The binder covered a patch of strands, loops and short helices on the ferredoxin subunit of the naphthalene 1,2-dioxygenase system. This surface mixed aspartates and glutamates with nonpolar side chains, and the 94-residue minibinder faced it with two helices.

Target sequence: MSVETNAKIHWIAACAPNDIDEEDVMRFDHEGASYAVYRIADGYYASDGWCTHEQAHLADGFVVNREIECPLHQGRFDIPSGKAMSAPVCVHLKTYPVRVENGEVLLGLPVQEAS

Starting binder: GLWLHIIIKRDGTVYVEDSRGNEYEVKLTPRLAQRVIRKFLETDDPDKFAQYFQRWLMRYFGLDLSHVEGKTIEKITITELDDGAAVVDVVFHQ

In silico complex, binder last:
């Protein structure tokens, strides 16, 4: 019996490092999905762009310290982990690995599997 | 009436005065302040952004704006000054 998780990561260039100011967030749309790419003191991070509670884009919110605030309901998420930190949000954000290589900020996205 | 008067300077200084006579001064980083100014000047929904910004100030700087929290905005005026500061005047329904 073969039980394998076939998770592959496709690395996509999202921006140049200086396209995002320190303590800021940028929207990145790719293949019908939307993401938020963050720059904070210790590096770059990424999550789903849409808030888990309501249809608000996190790139329209403020970054304070290591948290992103949803601009509609002010629910807060920890940027590195995606953890929901305050009401009304209680569902964690999905996060994605980020690399900075050769002048590019790369987002690690899962490869869609045809079924 | 119920109103807020907000000045956001490019150096990060934010002044807030309300209709109850409260006055606040808070300091943002210059980059964040410049982003706030840009958002006010470019947003398609200035009412929504102003409500978000006032709630954000309450949460992170302790301003007591509870008397206008959740009130419907009757009028908002956003003025860019010559030095790049934004002045935001908000009038609320009572």
């Amino acid at each position: 019996m073969s039980v394998e998780t076939n998770a592959k990561i496709h690395w996509i260039a999202a921006c140049a490092p200086n396209d995002i100011d320190e303590e800021d967030v940028m929207r990145f749309d790719h293949e019908g999905a939307s993401y938020a790419v963050y720059r904070i003191a210790d590096g770059y991070y990424a999550s789903d762009g849409w808030c888990t509670h309501e249809q608000a884009h996190l790139a329209d919110g403020f970054v304070v310290n290591r948290e992103i605030e949803c601009p509609l309901h002010q629910g807060r998420f920890d940027i590195p982990s995606g953890k929901a930190m305050s009401a009304p949000v209680c569902v964690h954000l999905k996060t994605y690995p980020v690399r900075v290589e050769n002048g590019e900020v790369l987002l690690g996205l899962p490869v869609q599997e045809a079924s | 009436g119920l109103w807020l008067h907000i000045i956001i300077k490019r150096d990060g200084t934010v002044y807030v005065e309300d209709s109850r006579g409260n006055e606040y001064e808070v300091k943002l980083t210059p980059r964040l302040a410049q982003r706030v100014i840009r958002k006010f000047l470019e947003t398609d929904d200035p009412d929504k952004f102003a409500q978000y910004f006032q709630r954000w100030l309450m949460r992170y700087f302790g301003l007591d704006l509870s008397h206008v929290e959740g009130k419907t905005i009757e009028k908002i005026t956003i003025t860019e000054l010559d030095d790049g500061a934004a002045v935001v005047d908000v009038v609320f329904h009572q």

All structures and binding changes were computed from a model of each variant's interface, and none was measured.

## Step 1: Position 59

The first edit was R to M at position 59, in the binder's second helix. The arginine formed a salt bridge with target E69, hydrogen-bonded to the backbone of Q74 and lay near the like-charged R76. After the edit, the binder was predicted to bind much as before, so the start remained the working design. Methionine only rested against target Q74, and relief from repulsion may have offset the lost bonds.

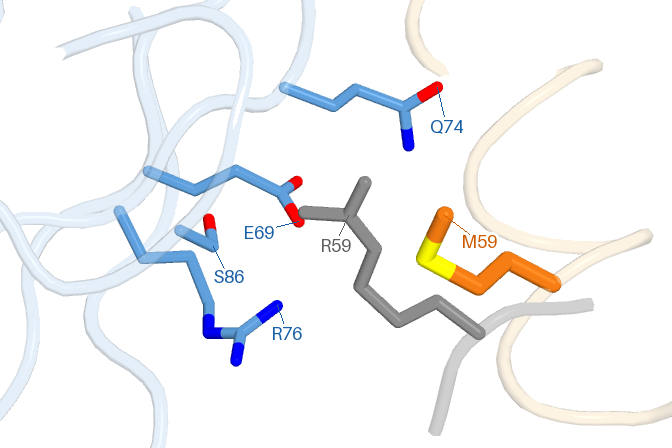
R (gray) to M (orange) at binder position 59, with target E69, Q74, R76 and S86 in blue. Each close-up shows one of several predicted models, with close polar atoms joined by dashes; a bond that most other predictions lack is treated as absent in the text.

## Step 2: Position 35

R to P at position 35, in the first helix, replaced an arginine that paired with target D24 and bonded to the backbone of E23. This variant was expected to hold the target more loosely and was set aside. It could not be placed reliably on the target. Proline removes the charge and tends to break helices, and either effect could have been responsible.

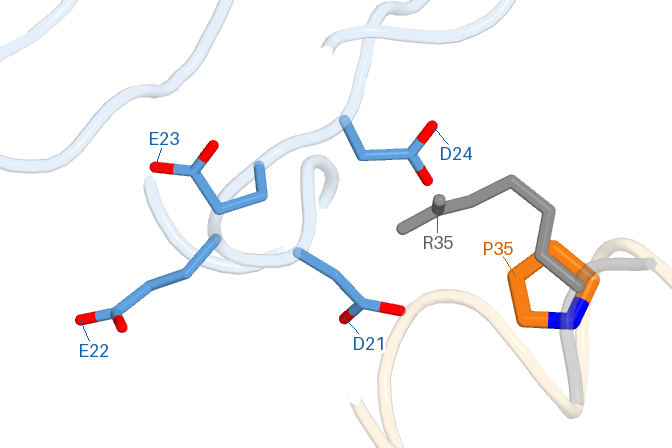
R to P at position 35, laid onto the earlier pose beside target D21, E22, E23 and D24.

## Step 3: Position 53

R replaced a second-helix residue that lay against target F62, in the edit F to R at position 53. The computed effect was a reduction in binding, and phenylalanine stayed. No dependable arrangement of the complex emerged, but a charged group was probably ill suited to this nonpolar contact.

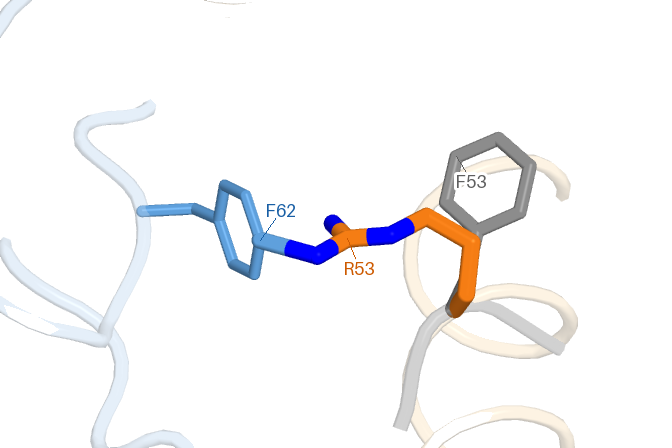
F to R at position 53, beside target F62.

## Step 4: Positions 45 and 60

This step combined D to Q at position 45 with Y to K at position 60. Binder D45, in a loop, had no lasting contact with the target, while Y60, in the second helix, hydrogen-bonded to target E69. Predicted binding went up sharply, and the variant became the working design.

K60 formed a salt bridge with target E23, and Q45 grazed target L72. The binder also settled differently, with its R31 and R35 reaching the backbones of target D19 and D60, respectively. Both edits made the binder more positive, which plausibly suited this acidic surface, but neither was tested alone.

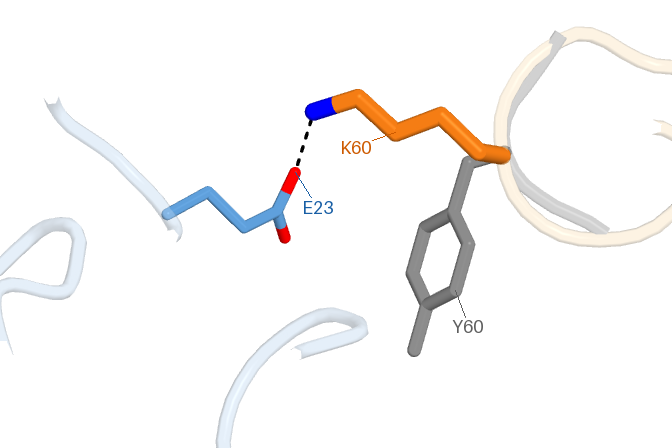
Y to K at position 60 near target E23, with the old binder laid onto the new pose.

## Step 5: Positions 35 and 59

R to V at position 35 came with R to Q at position 59. Binder R35 now paired with target D24 and bonded to the backbone of A59, D60 and G61, while R59 lay along target V64 and bridged to E67 and E69. With both edits in the sequence, modelled affinity was far lower, and they were dropped. The variant's position on the target was uncertain. Lost charge pairing was a likely cause, although the cost could not be divided between the edits.

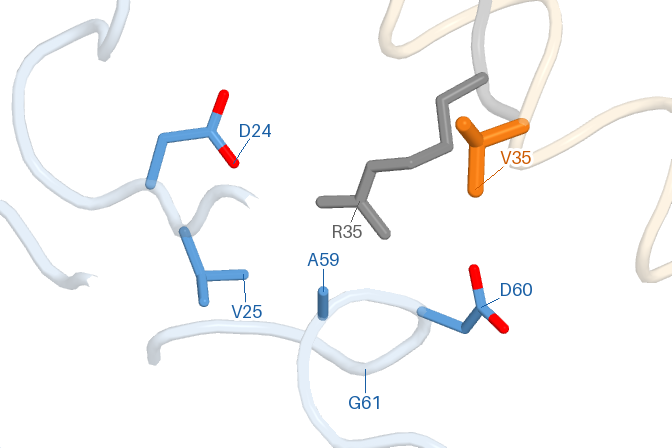
R to V at position 35, with target D24, V25, A59, D60 and G61.

## Step 6: Positions 55 and 59

The next edits were R to Y at position 55 and R to Y at position 59. In the second helix, R55 paired with target E69 and hydrogen-bonded to Q74, close to R76, while R59 engaged target V64, E67 and E69. The variant was predicted to bind far worse, so both arginines stayed. Y55 only brushed E69, and Y59 kept just the contact with V64. Neutral rings apparently could not replace the salt bridges to these glutamates.

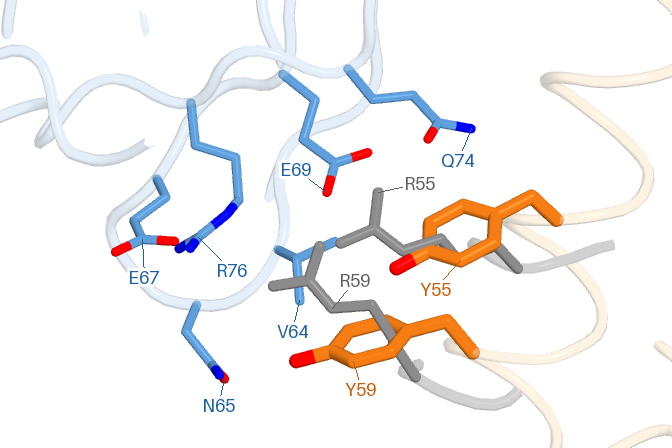
R to Y at positions 55 and 59, with target V64, E67, E69, Q74 and R76.

## Step 7: Position 32

L to Y at position 32 enlarged a first-helix residue that touched target F62. After this edit, the binder was expected to bind much more loosely, and leucine was retained. Tyrosine still met F62 and added a hydrogen bond to the backbone of target G61. However, binder R31 and R35 lost their bonds to the backbones of target D19 and D60, and R55 lost its salt bridge to target E69. The larger ring probably nudged the binder out of position, so that a local gain cost more elsewhere.

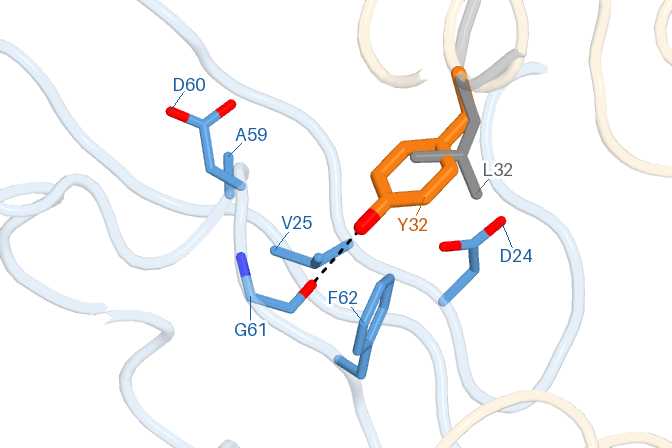
L to Y at position 32 near target G61 and F62, with the old binder laid onto the new pose.

## Step 8: Position 55

R to E at position 55 reversed the charge of the residue engaging target E69 and Q74. In the prediction, this binder held the target less tightly than the working design, and it was not kept. Glutamate preserved a hydrogen bond to Q74 but lost the salt bridge. This suggested that pairing with E69 mattered more than relieving repulsion from target R76.

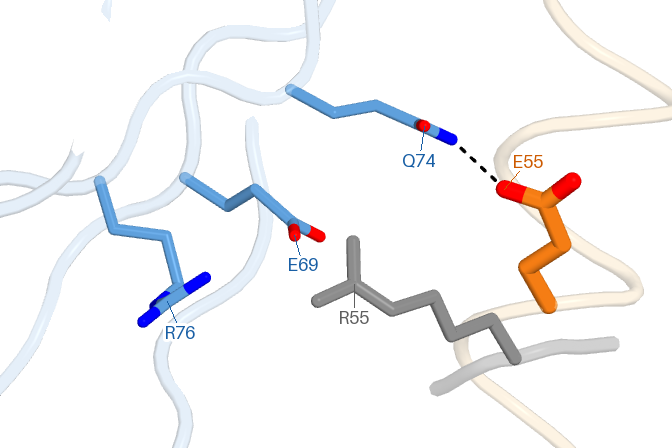
R to E at position 55, with target E69, Q74 and R76.

## Step 9: Position 56

W to Y at position 56 altered a second-helix residue that leaned on target F62 and hydrogen-bonded to the backbone of V63. The computed effect on binding was an improvement, and the edit entered the working design. Tyrosine gave up the hydrogen bond but contacted both F62 and V64, so the smaller ring may have fitted this nonpolar stretch of strand more comfortably.

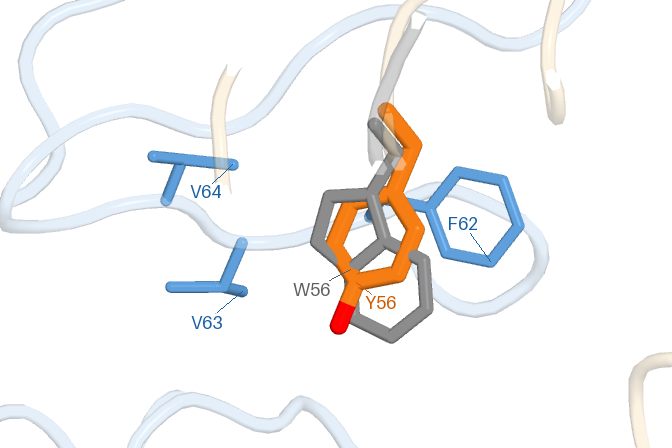
W to Y at position 56, with target F62, V63 and V64.

## Step 10: Position 52

Y to A at position 52 removed a ring from the second helix. The tyrosine had spread over target G61, F62, E69, C70 and P71, bonding to the backbone of F62 and E69. Predicted binding went up, and alanine was carried forward.

A52 touched only F62 and P71. Elsewhere, binder K39 gained a salt bridge with target D60 and Q45 settled against target L72, although L32 parted from target F62. A small side chain perhaps let the helices seat better, which outweighed the tyrosine's own extensive contacts.

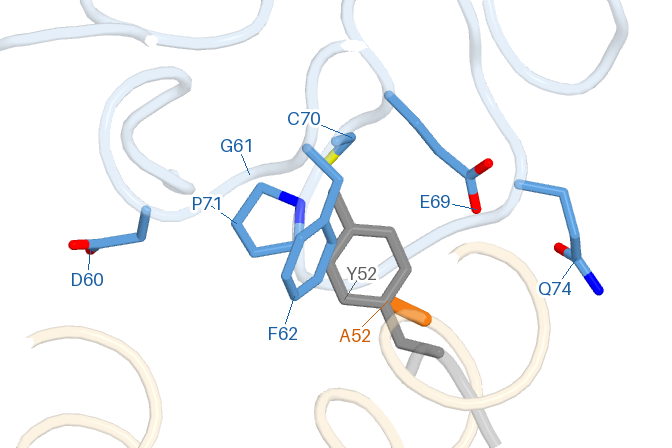
Y to A at position 52, with target G61, F62, E69, C70 and P71.

## Step 11: Position 48

K to M at position 48 removed the charge from a second-helix residue lying against target L72. With methionine in place, expected affinity was about unchanged, and the working design kept lysine. The L72 contact persisted, presumably because it needed only the hydrocarbon part of the side chain.

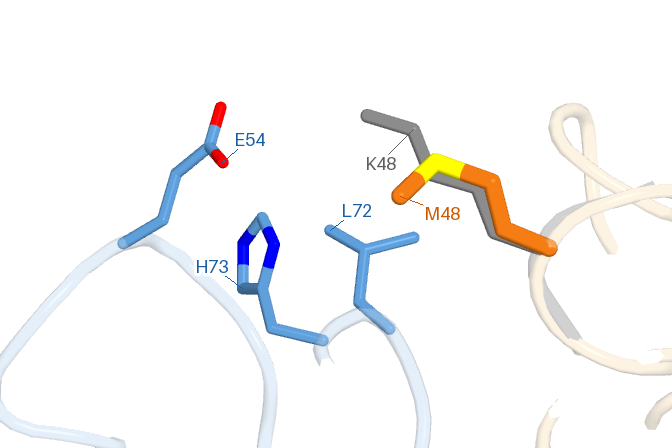
K to M at position 48, with target E54, L72 and H73.

## Step 12: Position 81

L to D at position 81 fell in the binder's fourth strand, where leucine made no regular contact with the target. The variant was modelled as binding about equally well and was not adopted. Aspartate was also out of the target's reach, which likely explained the result.

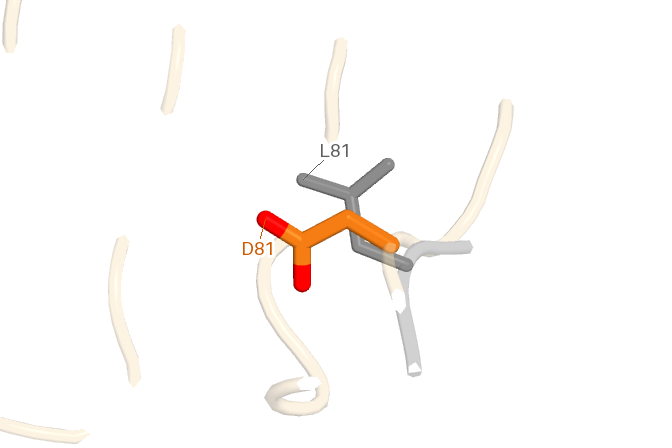
L to D at position 81, with no target residue near enough to be drawn.

## Step 13: Position 53

F to V at position 53 shrank a side chain that met target F62. After the edit, the binder was predicted to bind roughly as before, and phenylalanine remained. Valine still reached F62, and binder L32 regained its contact with that ring. Taken with the arginine of step 3, this suggested that nonpolar character mattered more here than aromaticity.

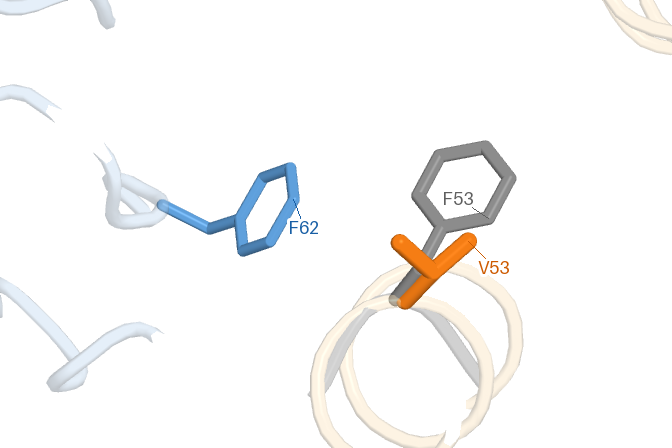
F to V at position 53, beside target F62.

## Step 14: Position 35

R to P at position 35 was tried on the current working design, where the arginine held target D24 and the backbone from A59 to G61. This binder was expected to grip the target far more loosely and was discarded. Proline made no persistent contact with the target. The loss of the arginine's polar bonds was the likely cause, possibly compounded by a distorted helix.

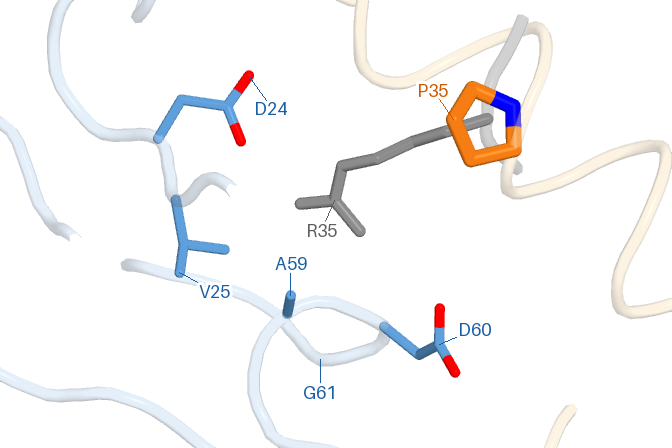
R to P at position 35, with target D24, V25, A59, D60 and G61.

## Step 15: Position 58

M to E at position 58 changed a second-helix residue that had no stable partner on the target. The computed effect on binding was essentially neutral, and methionine stayed. Glutamate found no partner either, so its negative charge was probably tolerated because it lay outside the interface.

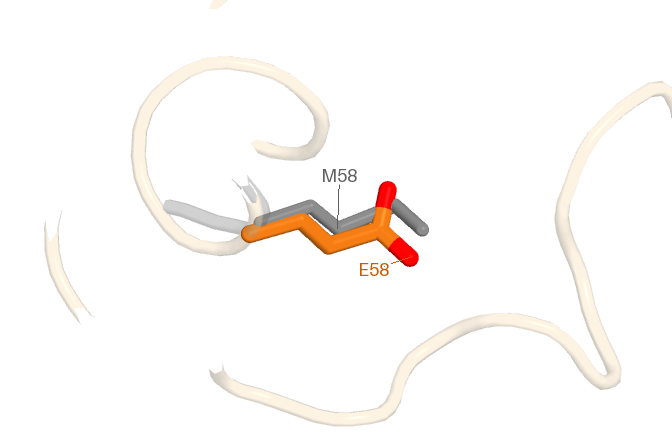
M to E at position 58, with no target residue close enough to appear.

## Step 16: Position 48

K to R at position 48 exchanged the lysine beside target L72 for another positive residue. Predicted binding stayed about level, and the edit was not taken up. Arginine kept the L72 contact, bonded to that residue's backbone and added a salt bridge with target E54. The contacts did not explain why these additions brought no gain.

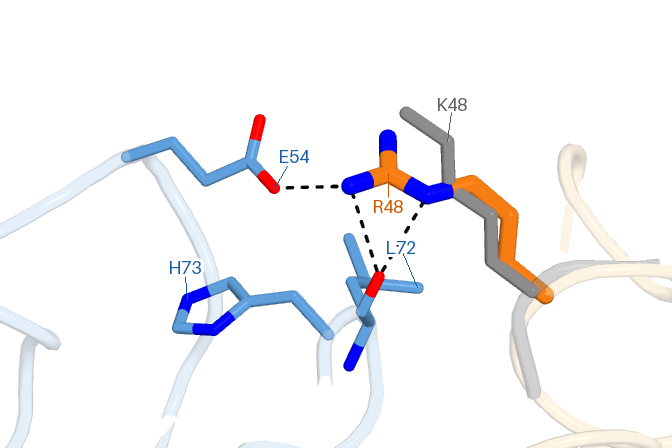
K to R at position 48, with target E54, L72 and H73.

## The resulting design

The best design overall was: GLWLHIIIKRDGTVYVEDSRGNEYEVKLTPRLAQRVIRKFLETDQPDKFAQAFQRYLMRKFGLDLSHVEGKTIEKITITELDDGAAVVDVVFHQ

It carried D to Q at position 45, Y to A at position 52, W to Y at position 56 and Y to K at position 60. Its interface was modelled with confidence, and it was predicted to bind far better than the start.

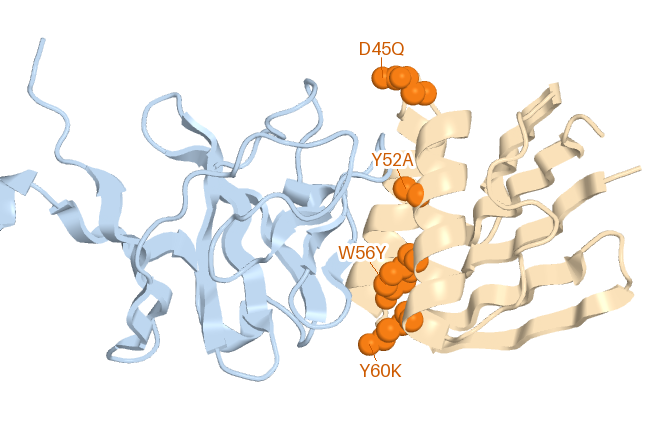
The final complex, with the target pale blue, the binder pale orange and the side chains that differ from the start as orange spheres.

The predictions favored a nonpolar centre over target F62, V64 and P71, supplied by binder V36, F49, A52, F53 and Y56. Larger was not necessarily better: alanine was preferred to tyrosine at position 52, tyrosine to tryptophan at 56, and leucine to tyrosine at 32, while 53 accepted phenylalanine or valine.

Around that centre they favored positive side chains facing the target's acids. The clearest cases were binder R35, against target D24 and the nearby backbone, and R55, against target E69. Binder R31, K39, R59 and K60 completed the rim, although their separate contributions to the final interface were not established. Positions 48, 58 and 81 tolerated the edits tried. The predictions argued against proline at 35, arginine at 53, a bulky ring at 32, a negative charge at 55, and removing the rim's arginines in pairs.